Researcher: The target is a PqqD family protein from Bacillota, possibly a single domain of it. Its site is mostly helical, with some adjoining loops, and the binder is an antibody Fv.

Target: MKLKKDLVLRKIAGENIVVPIGKLSQISPMMQITDSTAWLWEQMKDEDFTEDSLVQKVMQHFSGVTQEQAQKDIHDFLDLLDKNYMLENGRPEPKVGVAKIKLTKEQAKMIEKGKK

Starting design: VH: EVQLLESGGGLVQPGGSLRLSCAASGFTLDDYRMSWVRQAPGKGLEWVSSISAGGGVKYYADSVKGRFTISRDNSKNTLYLQMNSLRAEDTAVYYCARFVWGIGKNHGYKEVWGQGTTVTVSS VL: QAVLTQPASLSASPGASASLTCTLRSGINVGQYSIYWYQQKPGSPPQYLLRYLSDSDKQQGSGVPSRFSGSKDASANAGILLISGLQSEDEADYYCMIYHSSSWVFGGGTKLTVL

The two are predicted to dock like this:
């Protein structure tokens, strides 16, 4: 598994925020994460990973975390990322359809008048 | 009532294909990682495959990698297992299951198993 | 080497207790995993019995009698299913399971005979 490249982690006003950029910004939301999850994000960035490899990194870095708890936390985080289209070769991206709005003559006139 | 119902089993020759279906009722699949488990005649339970709630993350037992494909259609509330290049050792009752590990840390969720569908791979 | 090892069979008398073991492979610490237990009777799908991580983190399956309980033997690296007050309907196959390596892993099962 790998994170999509069009995701950047920013710290804004003391909060960690994952920001989708480019075309991904049309389908993925901004996502606020904790400091510990931000640390995990840096382990996942630009690198192939597995559920097991991430569990091992969490177990090695944090004290007082059981294998069961790390597995549940990584499981939940990966499912969240997949639901939000944030994994390479994960959940298929939805087709972003730009619906052409066919304006009537009356609607076109109202829009022109509103620009004044 | 929460239920899972498998279908699509049958008799097939080695090298053949079958597609199993698992219809969910009483709950929506959207929130749950789903699994297939099989049991050969007179043998124990063997996990076969799991799929994430979003459908993008898939896991397979080594014995089926490259031959089986798990998928889901959340609009039909249905889980699938496409089985290709079938072998005699794939002969089993196939169950679909929702294990207690669900999205959203839903404590107290009842684990759900289907009744199973029988696949027989024989010349 | 199997991840989970269960004895193939066990016999016990009605009214006695049976202790079913699920031993984890060397290098996998039983204290770190929830052990899931299942009962299966002939011709039926498996039925979830319970999950045991610790005395403060465990779950009984819906409708499962309290005479079924889970525990662990850390020195043997094993999960334990205890069935007290054995009844004839407890004669069944019993499986343990853990979530390990992104997979659900079953033990080989124990056939419990109630004599």
């Amino acid at each position: 598994m790998k994170l999509k490249k069009d995701l950047v982690l920013r710290k804004i006003a003391g909060e960690n925020i994952v920001v989708p950029i480019g075309k991904l910004s049309q389908i993925s939301p901004m996502m606020q994460i904790t400091d510990s999850t931000a640390w995990l994000w840096e382990q996942m960035k630009d690198e192939d990973f597995t559920e097991d490899s991430l569990v091992q990194k969490v177990m090695q870095h944090f004290s007082g975390v059981t294998q069961e708890q790390a597995q549940k936390d990584i499981h939940d985080f990966l499912d969240l990322l997949d639901k939000n289209y944030m994994l390479e070769n994960g959940r298929p991206e939805p087709k972003v359809g730009v619906a052409k709005i066919k304006l009537t003559k009356e609607q076109a006139k109202m829009i022109e008048k509103g620009k004044k | 009532e929460v239920q899972l119902l498998e279908s699509g089993g049958g008799l097939v020759q080695p090298g053949g294909s079958l597609r199993l279906s698992c219809a969910a009722s009483g709950f929506t699949l959207d929130d749950y990682r789903m699994s297939w488990v099989r049991q050969a005649p007179g043998k124990g339970l063997e996990w076969v495959s799991s799929i994430s709630a979003g459908g993008g993350v898939k896991y397979y037992a080594d014995s089926v990698k490259g031959r089986f494909t798990i998928s889901r259609d959340n609009s039909k509330n249905t889980l699938y297992l496409q089985m290709n290049s079938l072998r005699a050792e794939d002969t089993a009752v196939y169950y679909c299951a929702r294990f207690v590990w669900g999205i959203g840390k839903n404590h107290g969720y009842k684990e759900v198993w289907g009744q199973g569908t029988t696949v027989t791979v024989s010349s | 080497q199997a991840v989970l090892t269960q004895p193939a069979s066990l016999s016990a008398s009605p009214g006695a207790s049976a202790s079913l073991t699920c031993t984890l492979r060397s290098g996998i610490n039983v204290g770190q995993y929830s052990i899931y237990w299942y009962q299966q009777k002939p011709g039926s799908p498996p039925q979830y019995l319970l999950r045991y991580l610790s005395d403060s983190d465990k779950q009984q399956g819906s409708g499962v009698p309290s005479r079924f309980s889970g525990s662990k033997d850390a020195s043997a690296n094993a999960g334990i299913l205890l069935i007290s007050g054995l009844q004839s309907e407890d004669e069944a196959d019993y499986y343990c399971m853990i979530y390990h390596s992104s997979s659900w892993v079953f033990g080989g099962g124990t056939k419990l005979t109630v004599l």

Modeller: All structures and outcomes here are computed, not measured. Numbering is sequential along each chain. Binder residues carry VH or VL, and the rest are the target's. Initially, VH Arg33 forms salt bridges with Glu51 and Asp79, VH Asp31 pairs with Lys83, CDR-H2 meets Asp82, and CDR-L1 lies against Gln67 and Glu68.

Researcher: Suppose the first round introduces VH W101Y, VH K105N and VL Q32H. What happens to binding?

Modeller: It is predicted to weaken greatly. VH Tyr101 keeps the tryptophan's packing against Lys72 and His75 but loses Gln71. VL His32 lacks the glutamine's hydrogen bond to the Gln67 backbone, and VH 105 has no lasting contact either way. Elsewhere, VH Ile103 gains contact with Gln69, while VL Ser102 loses its backbone hydrogen bond to Asp52. No single replacement can be blamed.

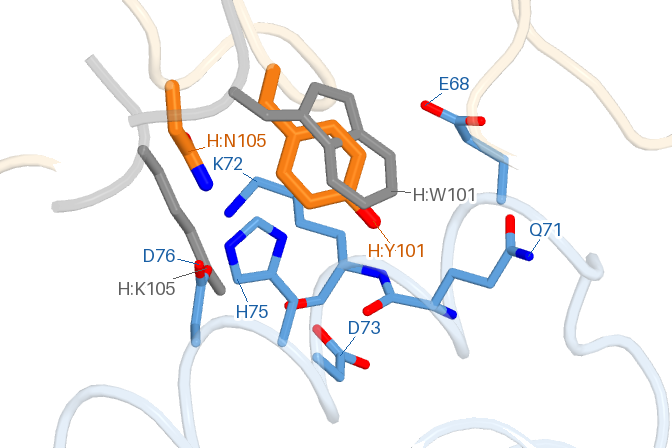
VH W101Y and K105N with Gln71, Lys72 and His75, showing old side chains in gray, new ones in orange and target residues in blue. Each close-up shows one of several predicted models, with close polar atoms joined by dashes; the discussion ignores those that don't recur across predictions.

Researcher: Would VH V57R, VL S34Q and VL S102N tighten or loosen the grip?

Modeller: Loosen it sharply, the prediction says. Originally VH Val57 rests against Met1 and Asp82, VL Ser34 hydrogen-bonds to Glu68, and VL Ser102 meets Glu51 and Asp52. The larger side chains might crowd these spots, but the variant has no reliable placement to confirm that.

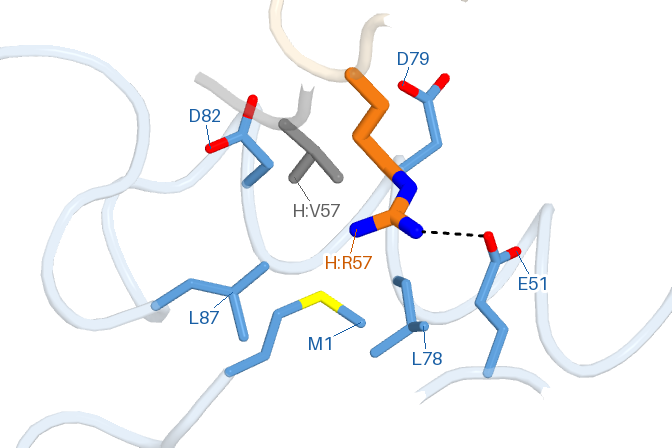
VH V57R with Met1, Leu78, Asp82 and Leu87.

Researcher: Tell me whether VH S52Y with VH G54K affects binding.

Modeller: It seems to: predicted binding weakens greatly. VH Ser52 hydrogen-bonds to Asp82, and VH Gly54 skims Asp82, Lys83 and Arg91. The new contacts are uncertain, though tyrosine probably cannot put its hydroxyl where serine does, and lysine brings positive charge toward two basic residues.

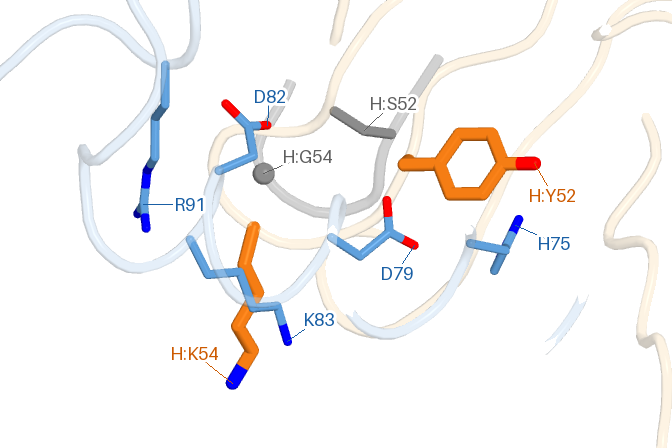
VH S52Y and G54K, overlaid on the earlier pose, with Asp82, Lys83 and Arg91.

Researcher: Do VL Q32L and VL S102Y reduce binding?

Modeller: Yes, a large reduction is predicted, with no dependable arrangement of the complex. Leucine cannot make the side-chain hydrogen bond that VL Gln32 offers the Gln67 backbone. Tyrosine may also be too bulky where VL Ser102 fits against Glu51 and Asp52.

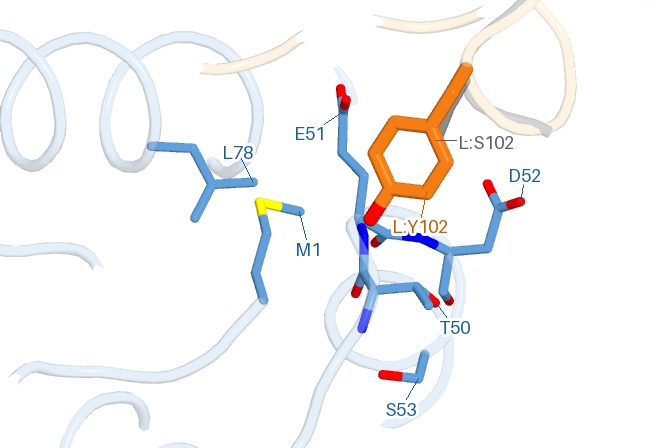
VL S102Y, overlaid on the earlier pose, with Glu51 and Asp52.

Researcher: Are VH G55L, VH V57F and VL S101R expected to increase affinity?

Modeller: No; a large decrease is expected. VH Gly55 grazes Asp82, VH Val57 sits against Met1 and Asp82, and VL Ser101 brushes Asp52 and Gln71. Crowding is plausible, but the variant's position is too uncertain to tell. The starting design remains the running best.

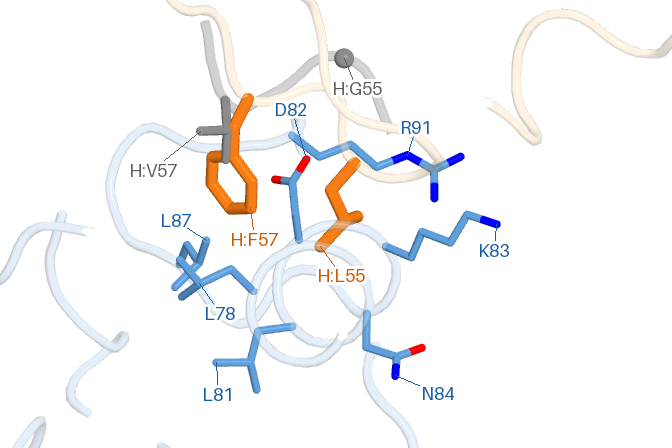
VH V57F and G55L, overlaid on the earlier pose, with Leu78, Asp82 and Leu87.

Researcher: Suppose VH A53L, V57I and W101L go in. What happens?

Modeller: Predicted binding improves greatly, and all three carry forward into the running best. Where alanine only grazes Lys83, VH Leu53 lies against Asp79. VH Ile57 keeps the valine's contacts and also reaches Leu78 and Leu87, suggesting that one extra carbon fills a hydrophobic patch. VH Leu101 gives up Gln71, keeps Lys72 and His75, and adds a backbone hydrogen bond to Lys72. VH Arg33 also gains a bond to the His75 backbone.

The credit belongs to the set. VL Ser102 loses its backbone bond to Asp52 here too, so that loss alone is unlikely to explain the first round.

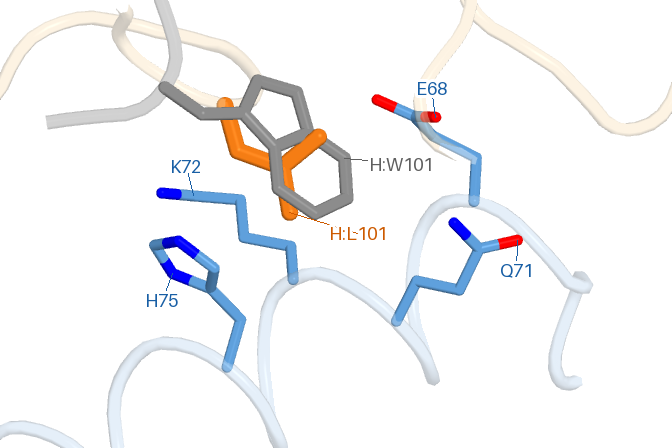
VH W101L with Glu68, Gln71, Lys72 and His75.

Researcher: Would VH G54L with VL Y33A tighten or loosen that design's grip?

Modeller: It is expected to loosen it considerably. In the running best, the VH Gly54 backbone hydrogen-bonds to Asp82, and VL Tyr33 leans on Gln67. Leucine may disturb the loop, while alanine removes the ring. Without a trustworthy pose, both explanations are inferences.

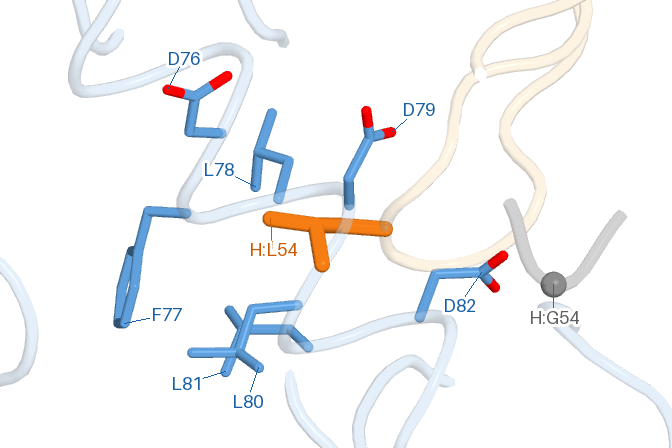
VH G54L, overlaid on the earlier pose, with Leu78, Asp79 and Asp82.

Researcher: Tell me whether VH I103E with VL S34G affects binding.

Modeller: It seems to: modelled binding improves, and both join the running best. VL Gly34 loses the serine's side-chain hydrogen bond to Glu68 but keeps the backbone one. Glu68 gains a hydrogen bond from VL Tyr36 and packing from VH Leu101, so removing the side chain may let it settle among other partners. VL Gln32 adds a backbone bond with Gln67, while packing fades between VL Leu53 and Glu68 and between VL Tyr99 and His75.

VH 103 only brushes Lys72 before and after. Glutamate could attract that lysine from a distance, so either replacement may contribute.

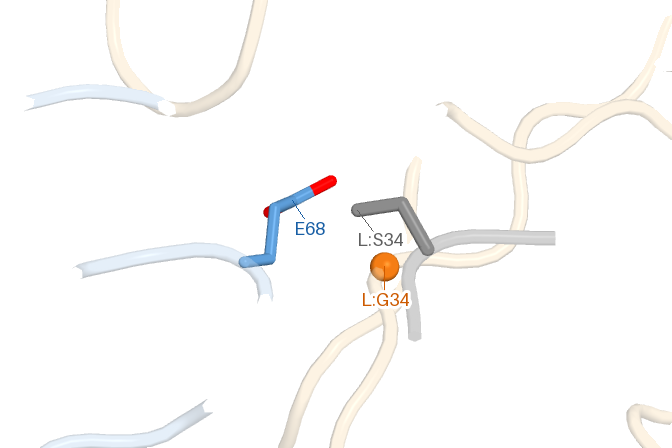
VL S34G with Glu68.

Researcher: Do VH G54A and VL H100Y reduce binding?

Modeller: No, predicted binding holds, and the running best stays. VH Ala54 trades the glycine's backbone bond to Asp82 for packing against Asp82, Lys83 and Arg91, and VH Arg33 adds packing against Asp79. That may offset losing the VH Asp31 salt bridge and the backbone bonds from VH Gly55 to Asp82 and VH Leu101 to Lys72. Either residue at VL 100 merely skims Gln71.

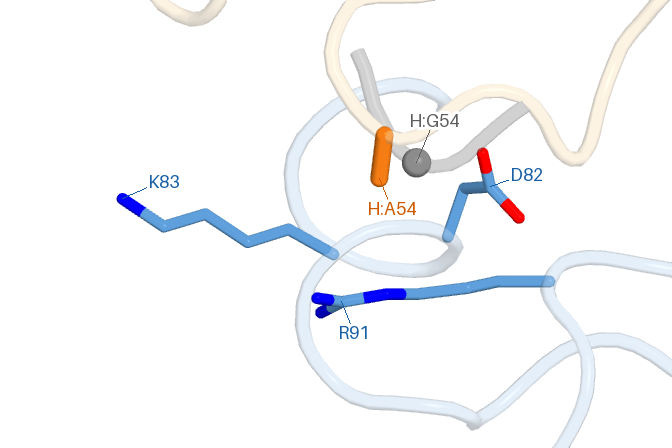
VH G54A with Asp82, Lys83 and Arg91.

Researcher: Are VH Y32H, G54A and V100R expected to increase affinity?

Modeller: No; essentially no change is expected, and none is kept. VH 32 and VH 100 make no persistent target contact before or after, and the trade seen with VH Ala54 recurs. VH Leu53 adds a backbone bond to Asp79 and VL Tyr99 settles against Glu51, without evident benefit.

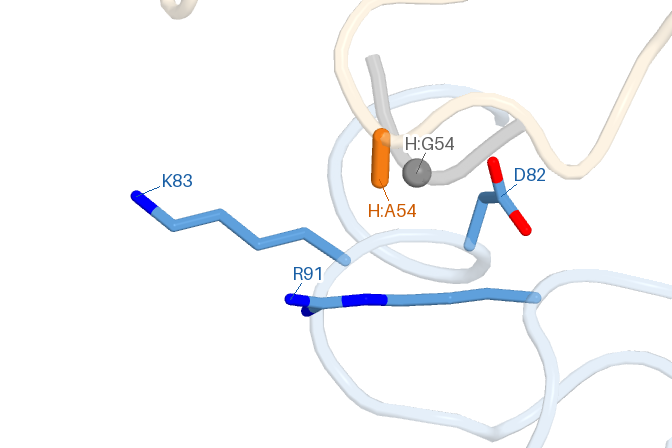
VH G54A with Asp82, Lys83 and Arg91.

Researcher: Suppose the round brings VH G54N, VH K105N and VL Q32V. What happens?

Modeller: Binding is predicted to weaken. VH Asn54 touches Lys83 and Arg91, but Asp82 loses its hydrogen bonds from VH 52, 54 and 55, and the VH Asp31 salt bridge goes. VL Val32 still touches Gln67 without the glutamine's bonds to Gln67 and Glu68. VH 105 stays out of contact. Lost hydrogen bonding in either loop could account for the decline.

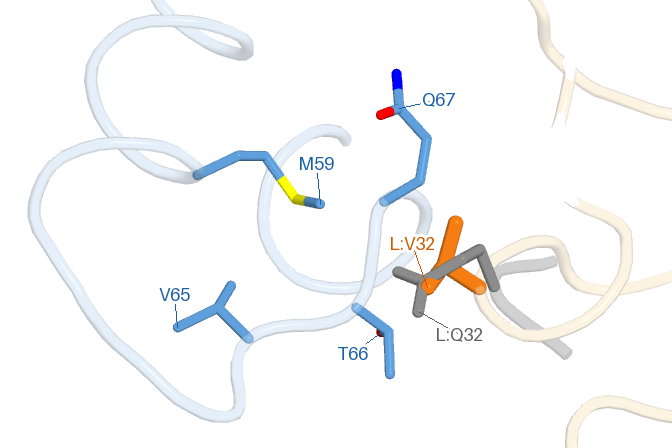
VL Q32V with Met59, Val65, Thr66 and Gln67.

Researcher: Would VH G55Y, VL Q32N and VL S102H tighten or loosen the grip?

Modeller: Loosen it severely, by prediction. All three original residues make hydrogen bonds: VH Gly55 to Asp82, VL Gln32 to Gln67 and Glu68, and VL Ser102 to Asp52. The rings may not fit and asparagine may fall short, although no convincing complex emerges to show it.

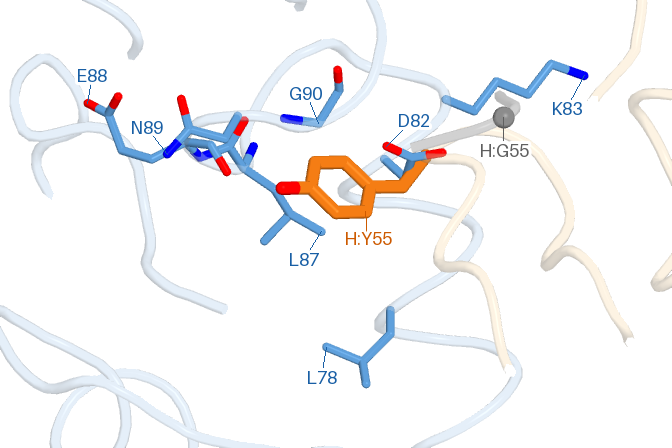
VH G55Y, overlaid on the earlier pose, with Asp82, Lys83 and Leu87.

Researcher: Tell me whether VH G54A with VL L53A affects binding.

Modeller: It doesn't appear to in the prediction, so the running best stands. VH Ala54 again exchanges hydrogen bonding for packing. VL Leu53 only grazes Thr66, Glu68 and Gln69, and alanine loses even that, suggesting these contacts matter little.

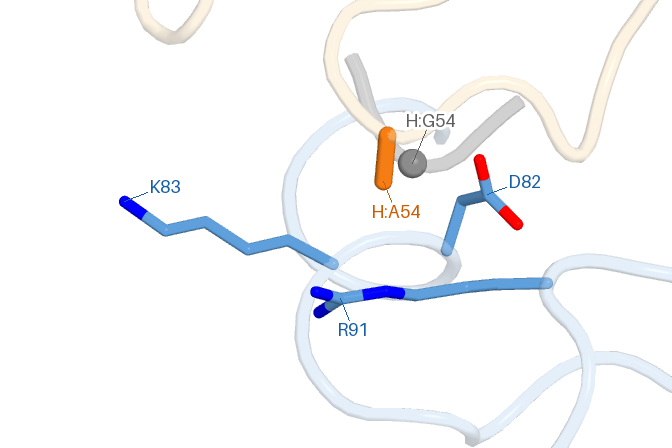
VH G54A with Asp82, Lys83 and Arg91.

Researcher: Do VH R33F, VH L53T and VL Y33D reduce binding?

Modeller: Yes, computed binding falls steeply, and the variant cannot be placed reliably. Phenylalanine cannot reproduce the arginine's salt bridges to Glu51 and Asp79 or its hydrogen bonds to His75. Threonine offers Asp79 less packing surface than leucine, and aspartate replaces the ring against Gln67 with a negative charge near Glu68. Any of these could contribute.

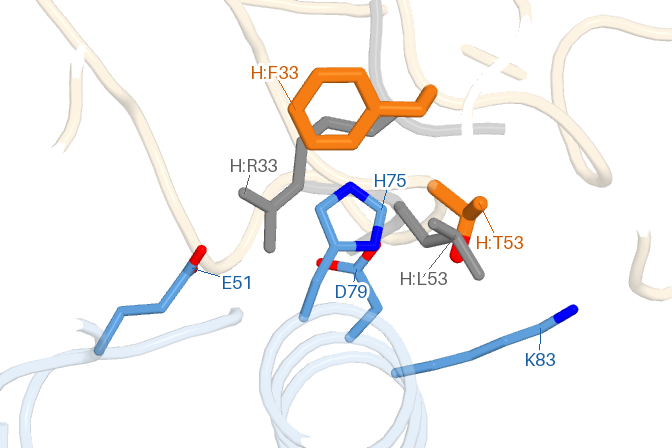
VH R33F and L53T, overlaid on the earlier pose, with Glu51, His75, Asp79 and Lys83.

Researcher: Which design is best overall?

Modeller: The one carrying VH A53L, V57I, W101L and I103E with VL S34G. It is predicted to bind far better than the start, with a confidently modelled interface.

Final design: VH: EVQLLESGGGLVQPGGSLRLSCAASGFTLDDYRMSWVRQAPGKGLEWVSSISLGGGIKYYADSVKGRFTISRDNSKNTLYLQMNSLRAEDTAVYYCARFVLGEGKNHGYKEVWGQGTTVTVSS VL: QAVLTQPASLSASPGASASLTCTLRSGINVGQYGIYWYQQKPGSPPQYLLRYLSDSDKQQGSGVPSRFSGSKDASANAGILLISGLQSEDEADYYCMIYHSSSWVFGGGTKLTVL

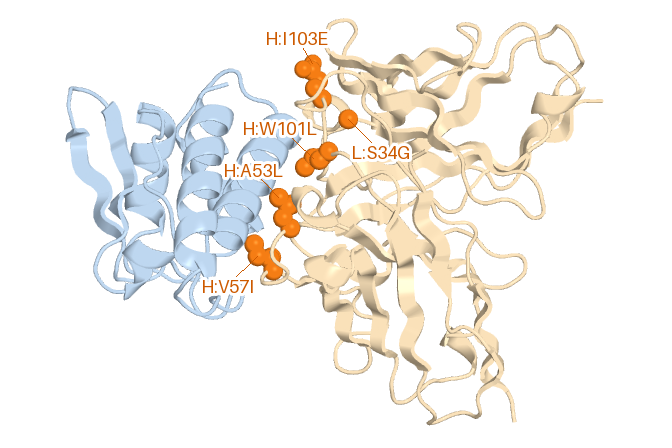
The final complex, with the target pale blue, the binder pale orange and side chains that differ from the start as orange spheres.

Researcher: What does this target want from a binder?

Modeller: The predictions favor polar partners for its acidic residues. VH Arg33 spans Glu51 and Asp79, while VH Tyr59 and VL Tyr99 also bond to Glu51. VH Ser52 and the glycine backbones at VH 54 to 56 surround Asp82. VL Gly34, Tyr36 and Arg51 hold Glu68, and a small polar VL Ser102 meets Asp52. Alongside these, VL Gln32 bonds to the target backbone and VH Asp31 pairs with Lys83.

They also favor aliphatic packing: leucine at VH 53 and VH 101 along the helix, and isoleucine at VH 57 against Met1, Leu78 and Leu87. Alanine is tolerated at VH 54 and VL 53.

They disfavor designs with bulky residues at VH 52, 54 or 55 or VL 102, arginine or phenylalanine at VH 57, or replacements of VH Arg33, VL Gln32 or VL Tyr33. These changes all come in combinations, so each individual warning is an inference.